Designing a minibinder for the small subunit of nitrite reductase

A phenylalanine, with its flat, oily ring, is the most distinctive residue of the site considered here on the small subunit of nitrite reductase (NAD(P)H). It sits on a strand, among a mixture of nonpolar and polar neighbors. Every structure and outcome that follows is a model's prediction, with no experiment behind it.

The target sequence: MSQQWKAICKVTDIPVLGSRVVHRANQPNVAIFRNSEDKVFALLDRCPHKGGPLSQGIVFGERVACPLHNWNIQLDSGSAVAPDEGCTQKFSVKLEDGQVYLDAAELNVIMLSEAAAA

The starting binder, a helical design of 91 residues: QKLKEEYDFLAEQIADYFMEQFGLEKYSRKDVVKALKEALKQSSESVIELMKEFAKKKSFKDRQKLFKENPELVREFLRLLERNLHYIQNQ

Here is the predicted structure of the unmutated complex.
């Protein structure tokens, strides 16, 4: 009851080194990224610098490059890579039999101040 | 032979951008250049043409714009680059 996983897509539905966007009513989009080792990450689709859509960025290793000003954002934390500062919200991901799940409670909660500050 | 020399030159021209843009600080520049050369040899004609056009751009911003406009080709090249970096690291 305390944690509920929502099925989103198959890993194979996510472009390699790219992302898939999860749209939410009246809330910012969530970007789900896939690297070349089929690791999956989920972040708020908003770069901590100027709000650029991280989903349009290019993934490499465990980072995504924001398309506006090329800040590298760490996919496992949502934090900008030094010397840049700031973070965006990270969403919990579960993989089971090639299926991607997100935490339903996280999808329904707006954590604007903490996500922007962390 | 002529194509091999062209890839050597091209890899050297693009290495600094890739190291900065894609966070390759854990690799030596020599290893990055070597991996770029191998990735170019393994690349499609469209990817090679993109990298040649990229090398002609003089500013970081123009280079970023070119890659932003061609994301699928960039991703194709980065897959090859990553495979070659892993190979070199495991020697």
């Amino acid at each position: 009851m305390s944690q509920q996983w929502k099925a989103i897509c198959k890993v194979t539905d996510i472009p390699v080194l790219g992302s898939r966007v999860v749209h939410r009513a009246n809330q910012p989009n969530v970007a789900i990224f896939r690297n070349s080792e089929d690791k999956v990450f989920a972040l708020l689709d908003r770069c901590p610098h100027k709000g650029g859509p991280l989903s349009q960025g290019i993934v490499f290793g465990e980072r995504v490059a924001c398309p506006l000003h090329n800040w590298n954002i760490q996919l496992d934390s949502g934090s900008a890579v030094a010397p840049d500062e700031g973070c965006t919200q990270k969403f919990s991901v579960k993989l089971e039999d090639g299926q991607v799940y997100l935490d339903a409670a996280e999808l329904n909660v707006i954590m604007l101040s903490e996500a922007a500050a962390a | 032979q002529k194509l091999k020399e062209e890839y050597d030159f091209l890899a050297e021209q693009i290495a600094d951008y890739f190291m900065e843009q894609f966070g390759l600080e854990k690799y030596s520049r020599k290893d990055v250049v070597k991996a770029l050369k191998e990735a170019l040899k393994q690349s499609s004609e469209s990817v090679i043409e993109l990298m040649k056009e990229f090398a002609k751009k003089k500013s970081f911003k123009d280079r970023q714009k070119l890659f932003k406009e061609n994301p699928e080709l960039v991703r194709e090249f980065l897959r090859l680059l990553e495979r070659n970096l892993h190979y070199i690291q495991n020697q």

Each trial mutates the best design so far, the baseline, and is compared with it. At the outset, the model cannot place the binder on the target with confidence.

1. What happens to predicted affinity with Glu20Tyr, in helix 1 of the binder, where the glutamate has no reliable contacts to assign? It holds about steady. The tyrosine only grazes the target's Asn72, probably too little to anchor the helix, and the baseline stays.

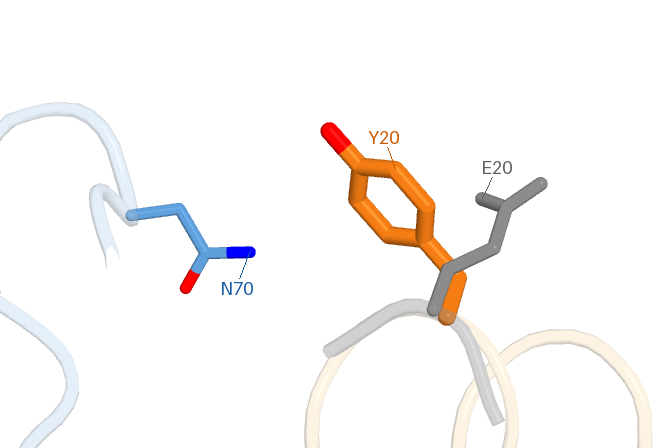
Glu20Tyr near the target's Asn70, with the old side chain gray, the new one orange and target residues blue, as in all the close-ups. The close-ups each come from a single predicted structure, whose polar contacts are dashed; some don't hold up in repeat predictions, and the text doesn't count them.

2. Is it beneficial, detrimental or neutral to make Lys68Met in helix 4 and Arg79Tyr in helix 5 of this still unplaced binder? Beneficial, by prediction, and both enter the baseline. Met68 rests against the target's Pro67, and Tyr79 against its Val16 and Ser36. Replacing flexible, charged side chains with more hydrophobic ones plausibly helps seat the helices, though the credit cannot be divided.

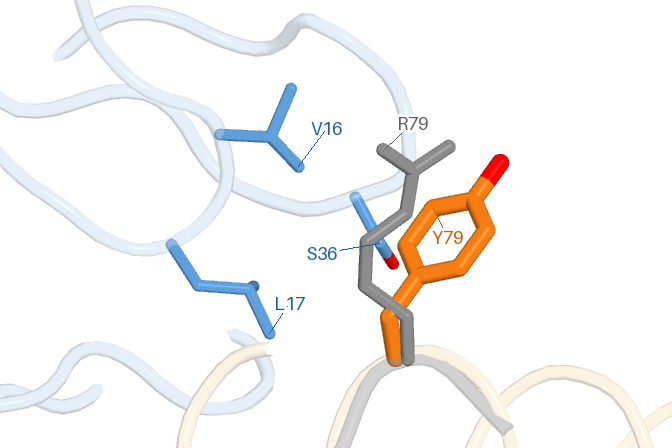
Arg79Tyr with the target's Val16, Leu17 and Ser36.

3. The binder's Gln21, in helix 1, hydrogen bonds to the target's Asn70 and, through its own backbone, to Asn72. Does Gln21Arg weaken binding? Yes, the model predicts that it does, and the mutation is dropped. Arginine lies against Ala65 and Asn70 and still bonds to Asn70, but the link to Asn72 is gone. In these surroundings, the longer side chain may pull the backbone out of position.

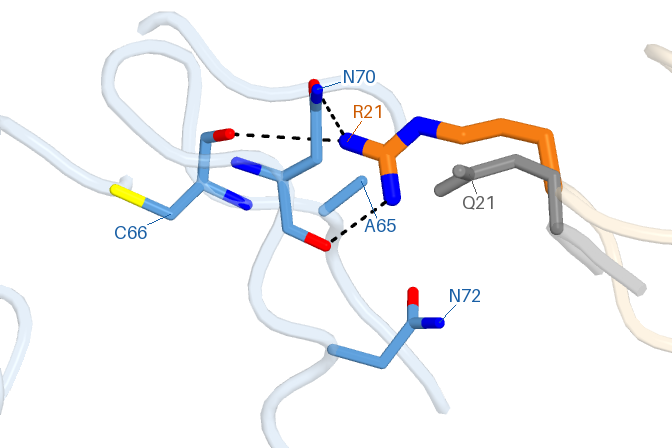
Gln21Arg with the target's Ala65, Cys66, Asn70 and Asn72.

4. Pro71, in helix 5, touches the target's Ile58. Does binding get worse or better with Pro71Lys? Better, the prediction says, and the lysine is carried forward. It maintains the contact with Ile58 and adds a hydrogen bond to the backbone of the target's Gln56. Lysine seems suited to both jobs, having a hydrocarbon stem and a donor at its tip, which proline lacks.

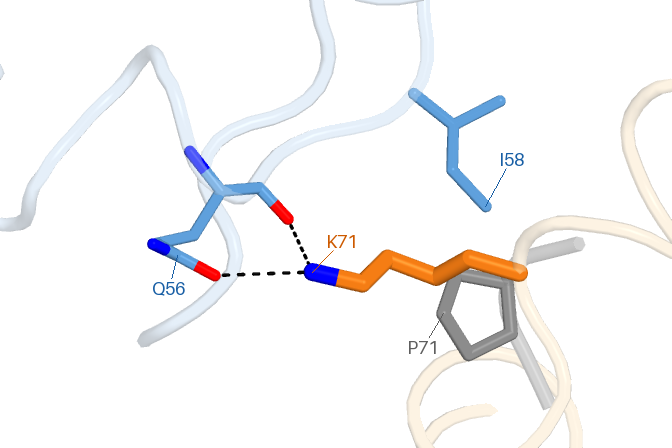
Pro71Lys with the target's Gln56 and Ile58.

5. Gln21 bonds to the target's Asn70 and Asn72, loop residue Leu24 touches its Phe60, and in helix 5, Val74 meets Ile58 while Glu82 touches Phe60 and bonds to Ser36. Is predicted binding increased, decreased or unchanged by Gln21Tyr, Leu24Met, Val74Ile and Glu82Leu? Decreased, so none is kept. Tyr21 contacts Ala65 and bonds to both asparagines through its backbone, while Met24 and Ile74 retain their partners. Leu82 meets Leu17 and Phe60 but cannot bond to Ser36, one possible cost among several changes.

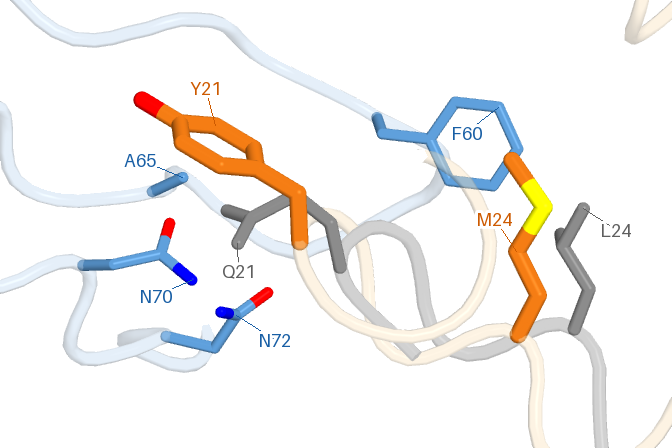
Gln21Tyr and Leu24Met with the target's Phe60, Ala65, Asn70 and Asn72.

6. Phe9, in helix 1, has no lasting target contact, whereas Gln64, in helix 4, lies against the target's Asn70 and bonds to its Pro67 backbone. If the binder carried Phe9Lys and Gln64Asn, would it bind more strongly? No, predicted binding would stay about the same, and the baseline stands. Lys9 remains out of contact. Asn64 bonds to Asn70 instead, as the binder's Gln21 stops doing so, which looks like a roughly even exchange.

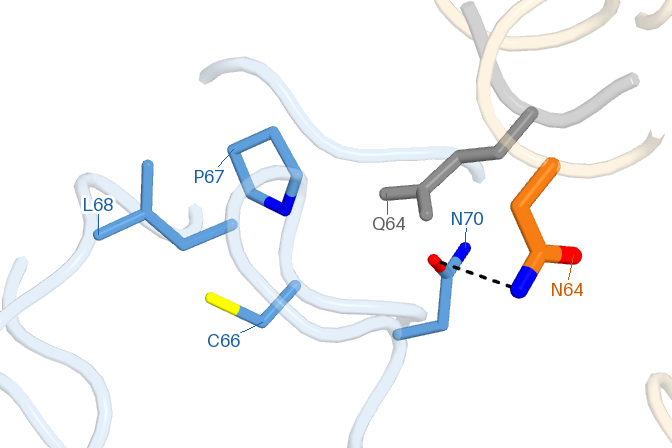
Gln64Asn with the target's Cys66, Pro67, Leu68 and Asn70.

7. In helix 5, Arg75 touches the target's Leu17 and Gly18 and bonds to the backbones of Leu17 and Gly57, while Tyr79 covers Val16 and Ser36. What becomes of predicted affinity when Arg75Glu and Tyr79Val join Gln21Asn and Gln64Asn, which shorten the glutamines beside the target's Asn70? It falls sharply, and the set is discarded. The binder no longer has a credible placement. Glutamate cannot donate hydrogen bonds to backbone carbonyls as arginine can, making Arg75Glu a suspect, though it is not tested alone.

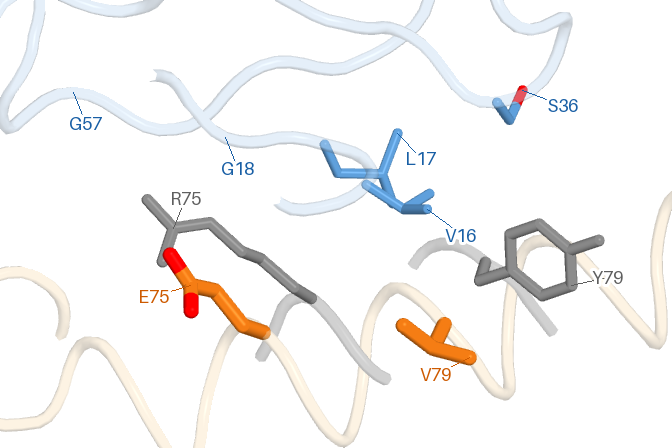
Arg75Glu and Tyr79Val with the target's Val16, Leu17, Gly18, Ser36 and Gly57.

8. Phe22, in helix 1, meets the target's Phe60, and Phe67, in helix 4, brushes its Ile58. Are Phe22His and Phe67Trp together helpful, harmful or neutral? Very harmful in the model, and neither is retained. Both new rings keep the old partners, so the contacts do not explain the drop. Histidine may be too polar for the target's phenylalanine, or tryptophan too bulky for its space.

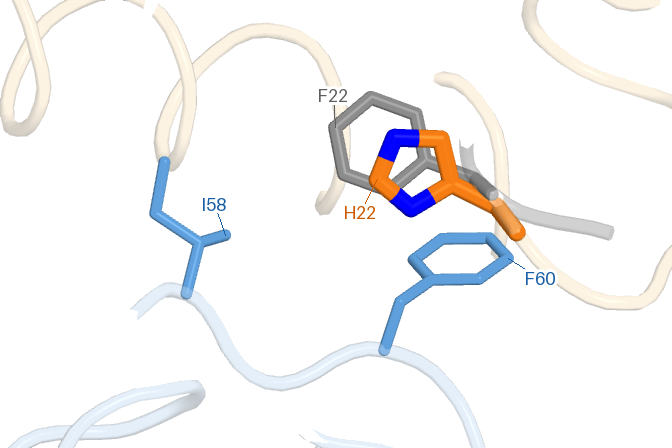
Phe22His with the target's Ile58 and Phe60.

9. With Lys71 now in place, the binder's Gln21 still bonds to the target's Asn70 and Asn72. Does Gln21Arg weaken predicted binding here? Yes, it does, and glutamine stays. The arginine merely skims Ala65, Cys66 and both asparagines, and the binder's Gln64 loses its contact with Asn70. A charged group that finds no bonding partner is probably a poor trade.

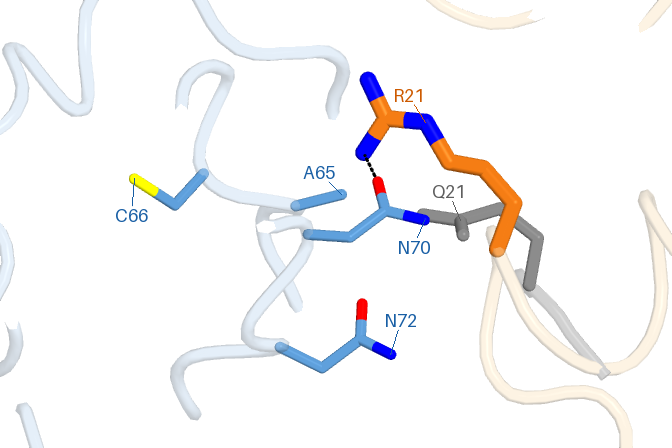
Gln21Arg beside the target's Ala65, Cys66, Asn70 and Asn72.

10. Arg75 bonds to the target's backbone at Leu17 and Gly57, and Leu78, a turn along helix 5, rests on its Phe60. Is binding worse or better with Arg75Tyr and Leu78Tyr? Far worse, by prediction, so the baseline is unchanged. The model cannot settle on a bound arrangement. Stiff rings may crowd this face, and tyrosine is unlikely to reproduce arginine's bonds, but either mutation could be responsible.

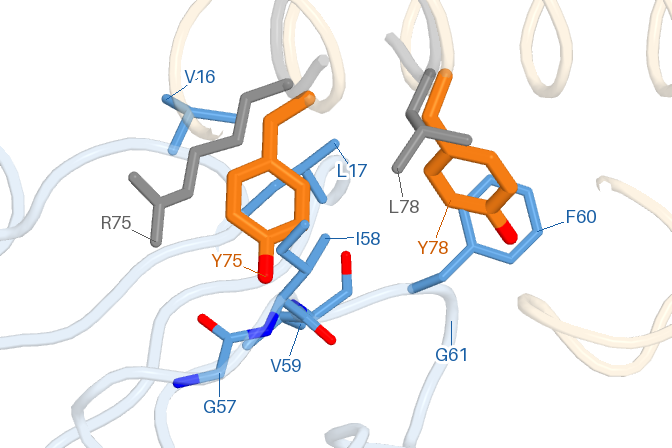
Arg75Tyr and Leu78Tyr, overlaid on the baseline's pose, with the target's Val16, Leu17 and Gly57 through Gly61.

11. The binder's Gly23, in a loop, grazes the target's Arg63, and Tyr79 lies against its Val16 and Ser36. Do Gly23Ser and Tyr79Trp raise, lower or preserve predicted binding? They lower it and are set aside. Ser23 gains hydrogen bonds to Arg63 and Asn72, but Trp79 holds only Ser36, and the binder's Met68 and Lys71 come away from Ile58. The lost hydrophobic contact may outweigh the new bonds.

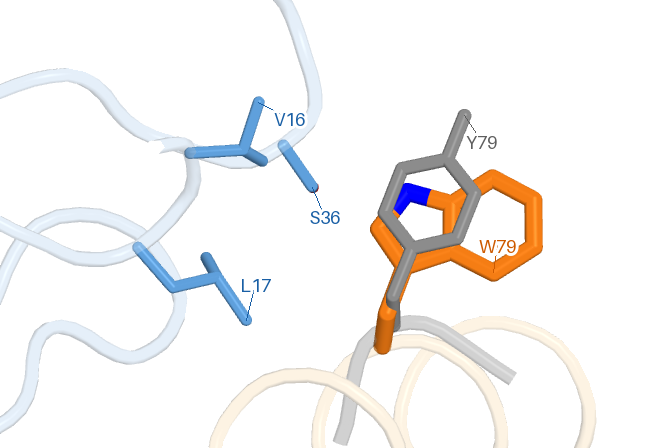
Tyr79Trp with the target's Val16, Leu17 and Ser36.

12. The binder has its own Phe60, in helix 4, lightly touching the target's Asn70, and nearby Gln64 contacts Asn70 and bonds to the Pro67 backbone. Would Phe60His and Gln64Leu strengthen binding? No, it is expected to stay about level, and neither is adopted. His60 makes no persistent contact, while Leu64 lies against the target's His69 and Asn70. The bond to Pro67 appears replaceable.

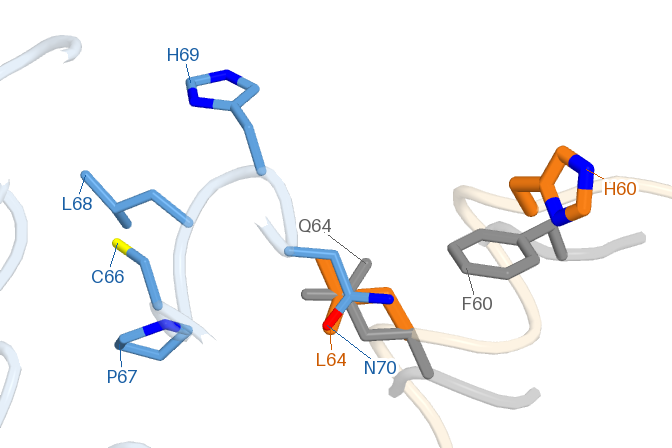
The binder's Gln64Leu and Phe60His with target residues Cys66 through Asn70.

13. Phe22 and Leu24 both touch the target's Phe60, loop residue Glu25 skims its Arg63, and the binder's Phe60 brushes Asn70. How does predicted affinity respond to Phe22Gln, Leu24Met, Glu25Phe and Phe60Tyr? It drops steeply, and the baseline stays. No trustworthy pose remains. Losing the hydrophobic ring at position 22 is a plausible cause, although the other mutations may contribute.

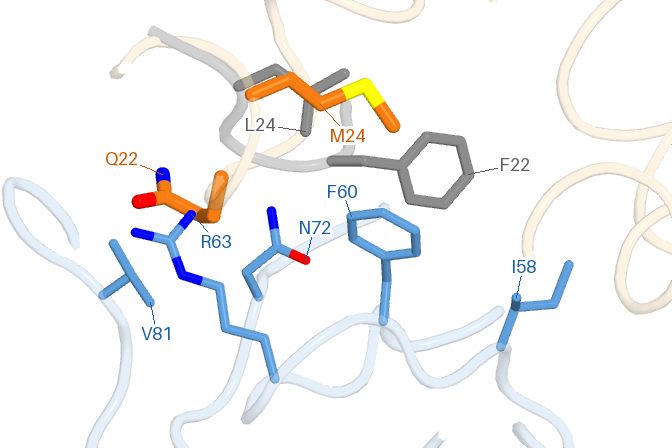
Phe22Gln and Leu24Met, overlaid on the baseline's pose, with the target's Ile58, Phe60, Arg63, Asn72 and Val81.

14. The binder's Phe22 and Glu82 both meet the target's Phe60, and Glu82 also bonds to Ser36. Is combining Phe22Val with Glu82Gln beneficial, detrimental or neutral? Strongly detrimental in the prediction, so both are dropped. The new residues still reach Phe60, but the Ser36 bond disappears and helix 4 loses contacts with Ile58, Pro67 and Asn70 while gaining others. Valine's smaller surface and the missing carboxylate could each unsettle the fit.

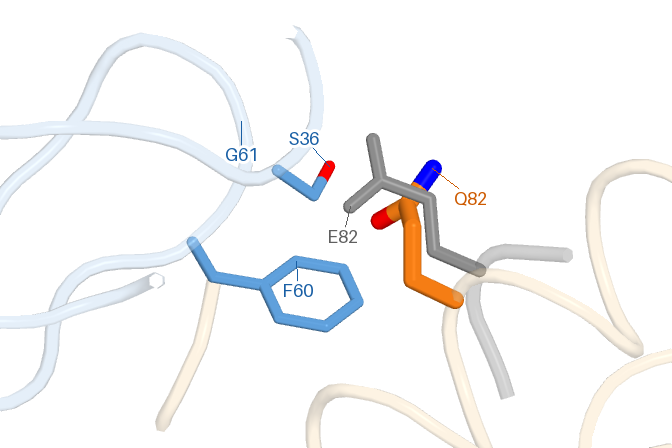
Glu82Gln with the target's Ser36, Phe60 and Gly61.

15. The ring of the binder's Tyr79 spans the target's Val16 and Ser36. Does Tyr79Ala weaken binding? Yes, in the model it does, and tyrosine remains. Alanine reaches neither residue and makes only glancing contact with Leu17. Because this mutation comes alone, it is good evidence that the tyrosine contributes, probably by fitting against those two target loops.

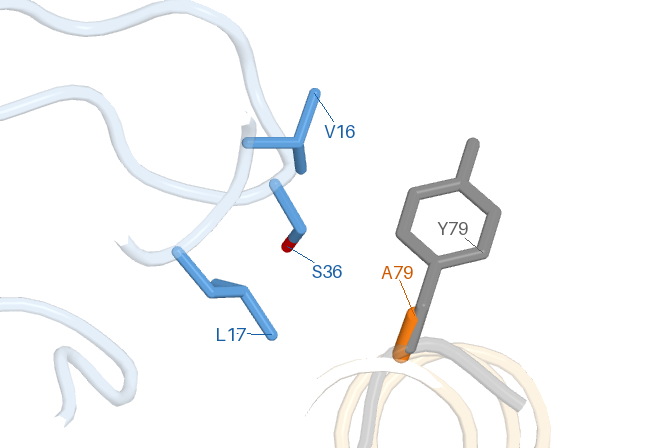
Tyr79Ala with the target's Val16, Leu17 and Ser36.

16. Gln64 contacts the target's Asn70 and Pro67 backbone, while Arg83, in helix 5, has no stable partner on the target. Does binding get worse or better with Gln64His and Arg83Lys? Better, as computed, and both join the baseline. His64 lies against Asn70 and Lys83 makes no steady contact. The binder's Gln21 gains a bond to the Asn70 backbone, while Lys71 loses its bond to Gln56. These shifts give no clear explanation for the gain.

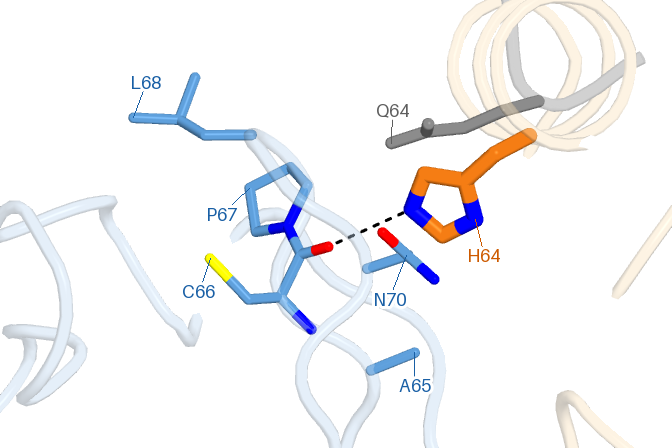
Gln64His with the target's Ala65 through Leu68 and Asn70.

17. The binder's Gln21 now bonds to the side chain and backbone of the target's Asn70, as well as to Asn72, and Glu49, in helix 3, is out of contact. Is predicted binding increased, decreased or unchanged with Gln21Arg and Glu49Arg? Decreased, and the pair is left behind. Arg49 finds no partner. Arg21 keeps the backbone link to Asn72 but touches Asn70 without bonding to it, which may account for the loss.

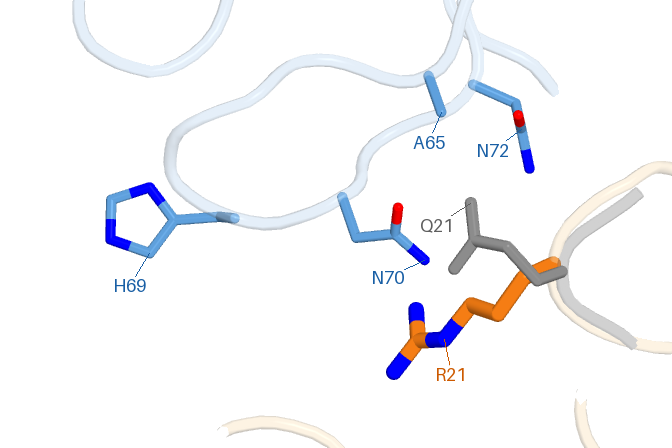
Gln21Arg with the target's Ala65, His69, Asn70 and Asn72.

18. Gln21 has those same bonds, Leu24 touches the target's Phe60, and neither Asp8 in helix 1 nor Phe67 holds a steady contact. With Asp8Leu, Gln21Arg, Leu24His and Phe67Val, would binding get stronger? Yes, it is predicted to, and all four are carried forward. Arg21 now lies along the target's Phe60 and Ala65 and bonds to Arg63, Asn72 and the Asn70 backbone. Leu8 and His24 make no lasting contact, Val67 grazes Ile58, and the binder's Tyr17 and Phe18 arrive at Phe60. The accompanying mutations may let helix 1 settle in a way that suits arginine, but none can be credited individually.

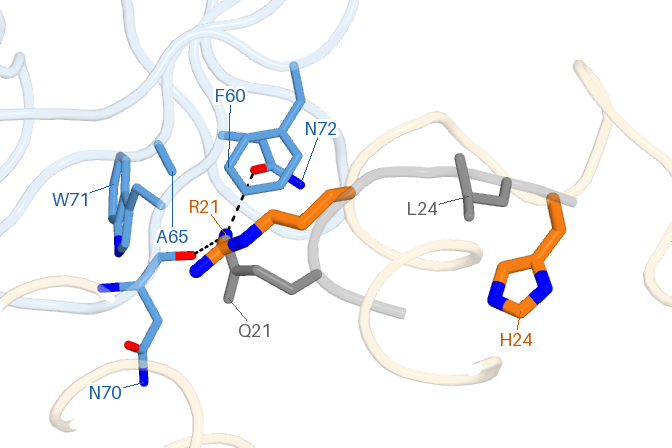
Gln21Arg and Leu24His with the target's Phe60, Ala65, Asn70, Trp71 and Asn72.

19. Ser43 sits in a binder loop without regular target contact. What does Ser43Val do to predicted affinity? Very little, so serine stays. Valine is equally out of touch with the target, and presumably has nothing there to bury its methyl groups against.

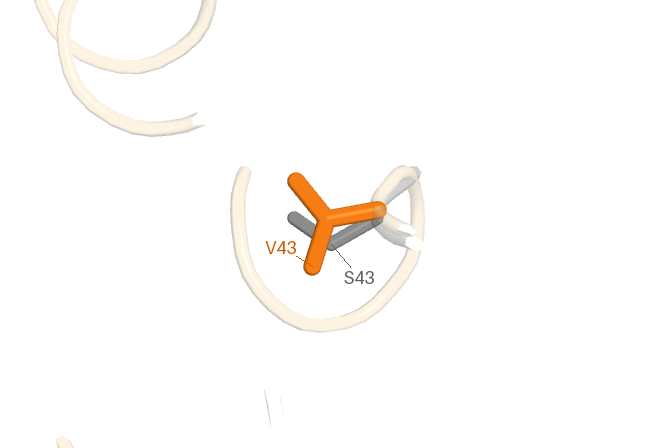
Ser43Val, with no target residue near enough to draw.

The best design overall comes from trial 18. It carries Asp8Leu, Gln21Arg, Leu24His, Gln64His, Phe67Val, Lys68Met, Pro71Lys, Arg79Tyr and Arg83Lys, and is predicted to bind far better than the start, with a confidently modelled interface.

Its sequence: QKLKEEYLFLAEQIADYFMERFGHEKYSRKDVVKALKEALKQSSESVIELMKEFAKKKSFKDRHKLVMENKELVREFLYLLEKNLHYIQNQ

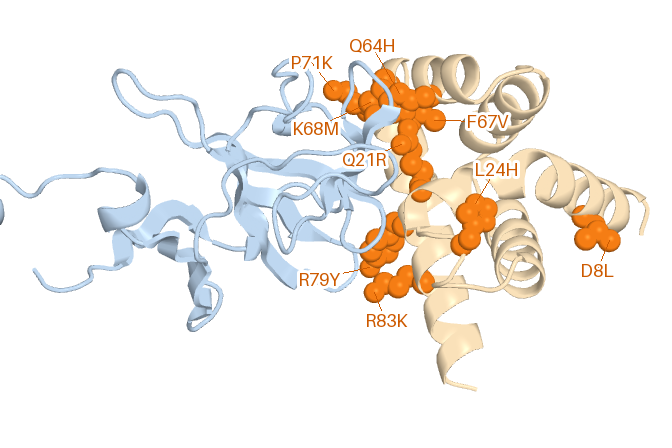
The final complex, with the target pale blue, the binder pale orange and side chains that differ from the start as orange spheres.

What does this target want from a binder? The predictions favor hydrophobic cover for its Phe60, supplied by the binder's Tyr17, Phe18, Phe22 and Leu78, and for its Ile58, supplied by Met68, Val74 and the stems of Lys71 and Arg75. They favor tyrosine at binder position 79, against the target's Val16 and Ser36.

Around that core, the model favors long donors that reach the target's backbone: Lys71 to Gln56, and Arg75 to Leu17 and Gly57. The binder's Glu82 bonds to Ser36, and His64 meets Asn70, although position 64 tolerates several side chains. Position 21 needs hydrogen bonds around the target's Asn70 and Asn72, with glutamine preferred in the earlier settings and arginine only alongside its companion mutations.

The predictions argue against trimming Tyr79 to alanine or introducing Arg21 by itself. They also discourage replacing Phe22, Arg75 or Glu82, though that evidence comes entirely from combined mutations.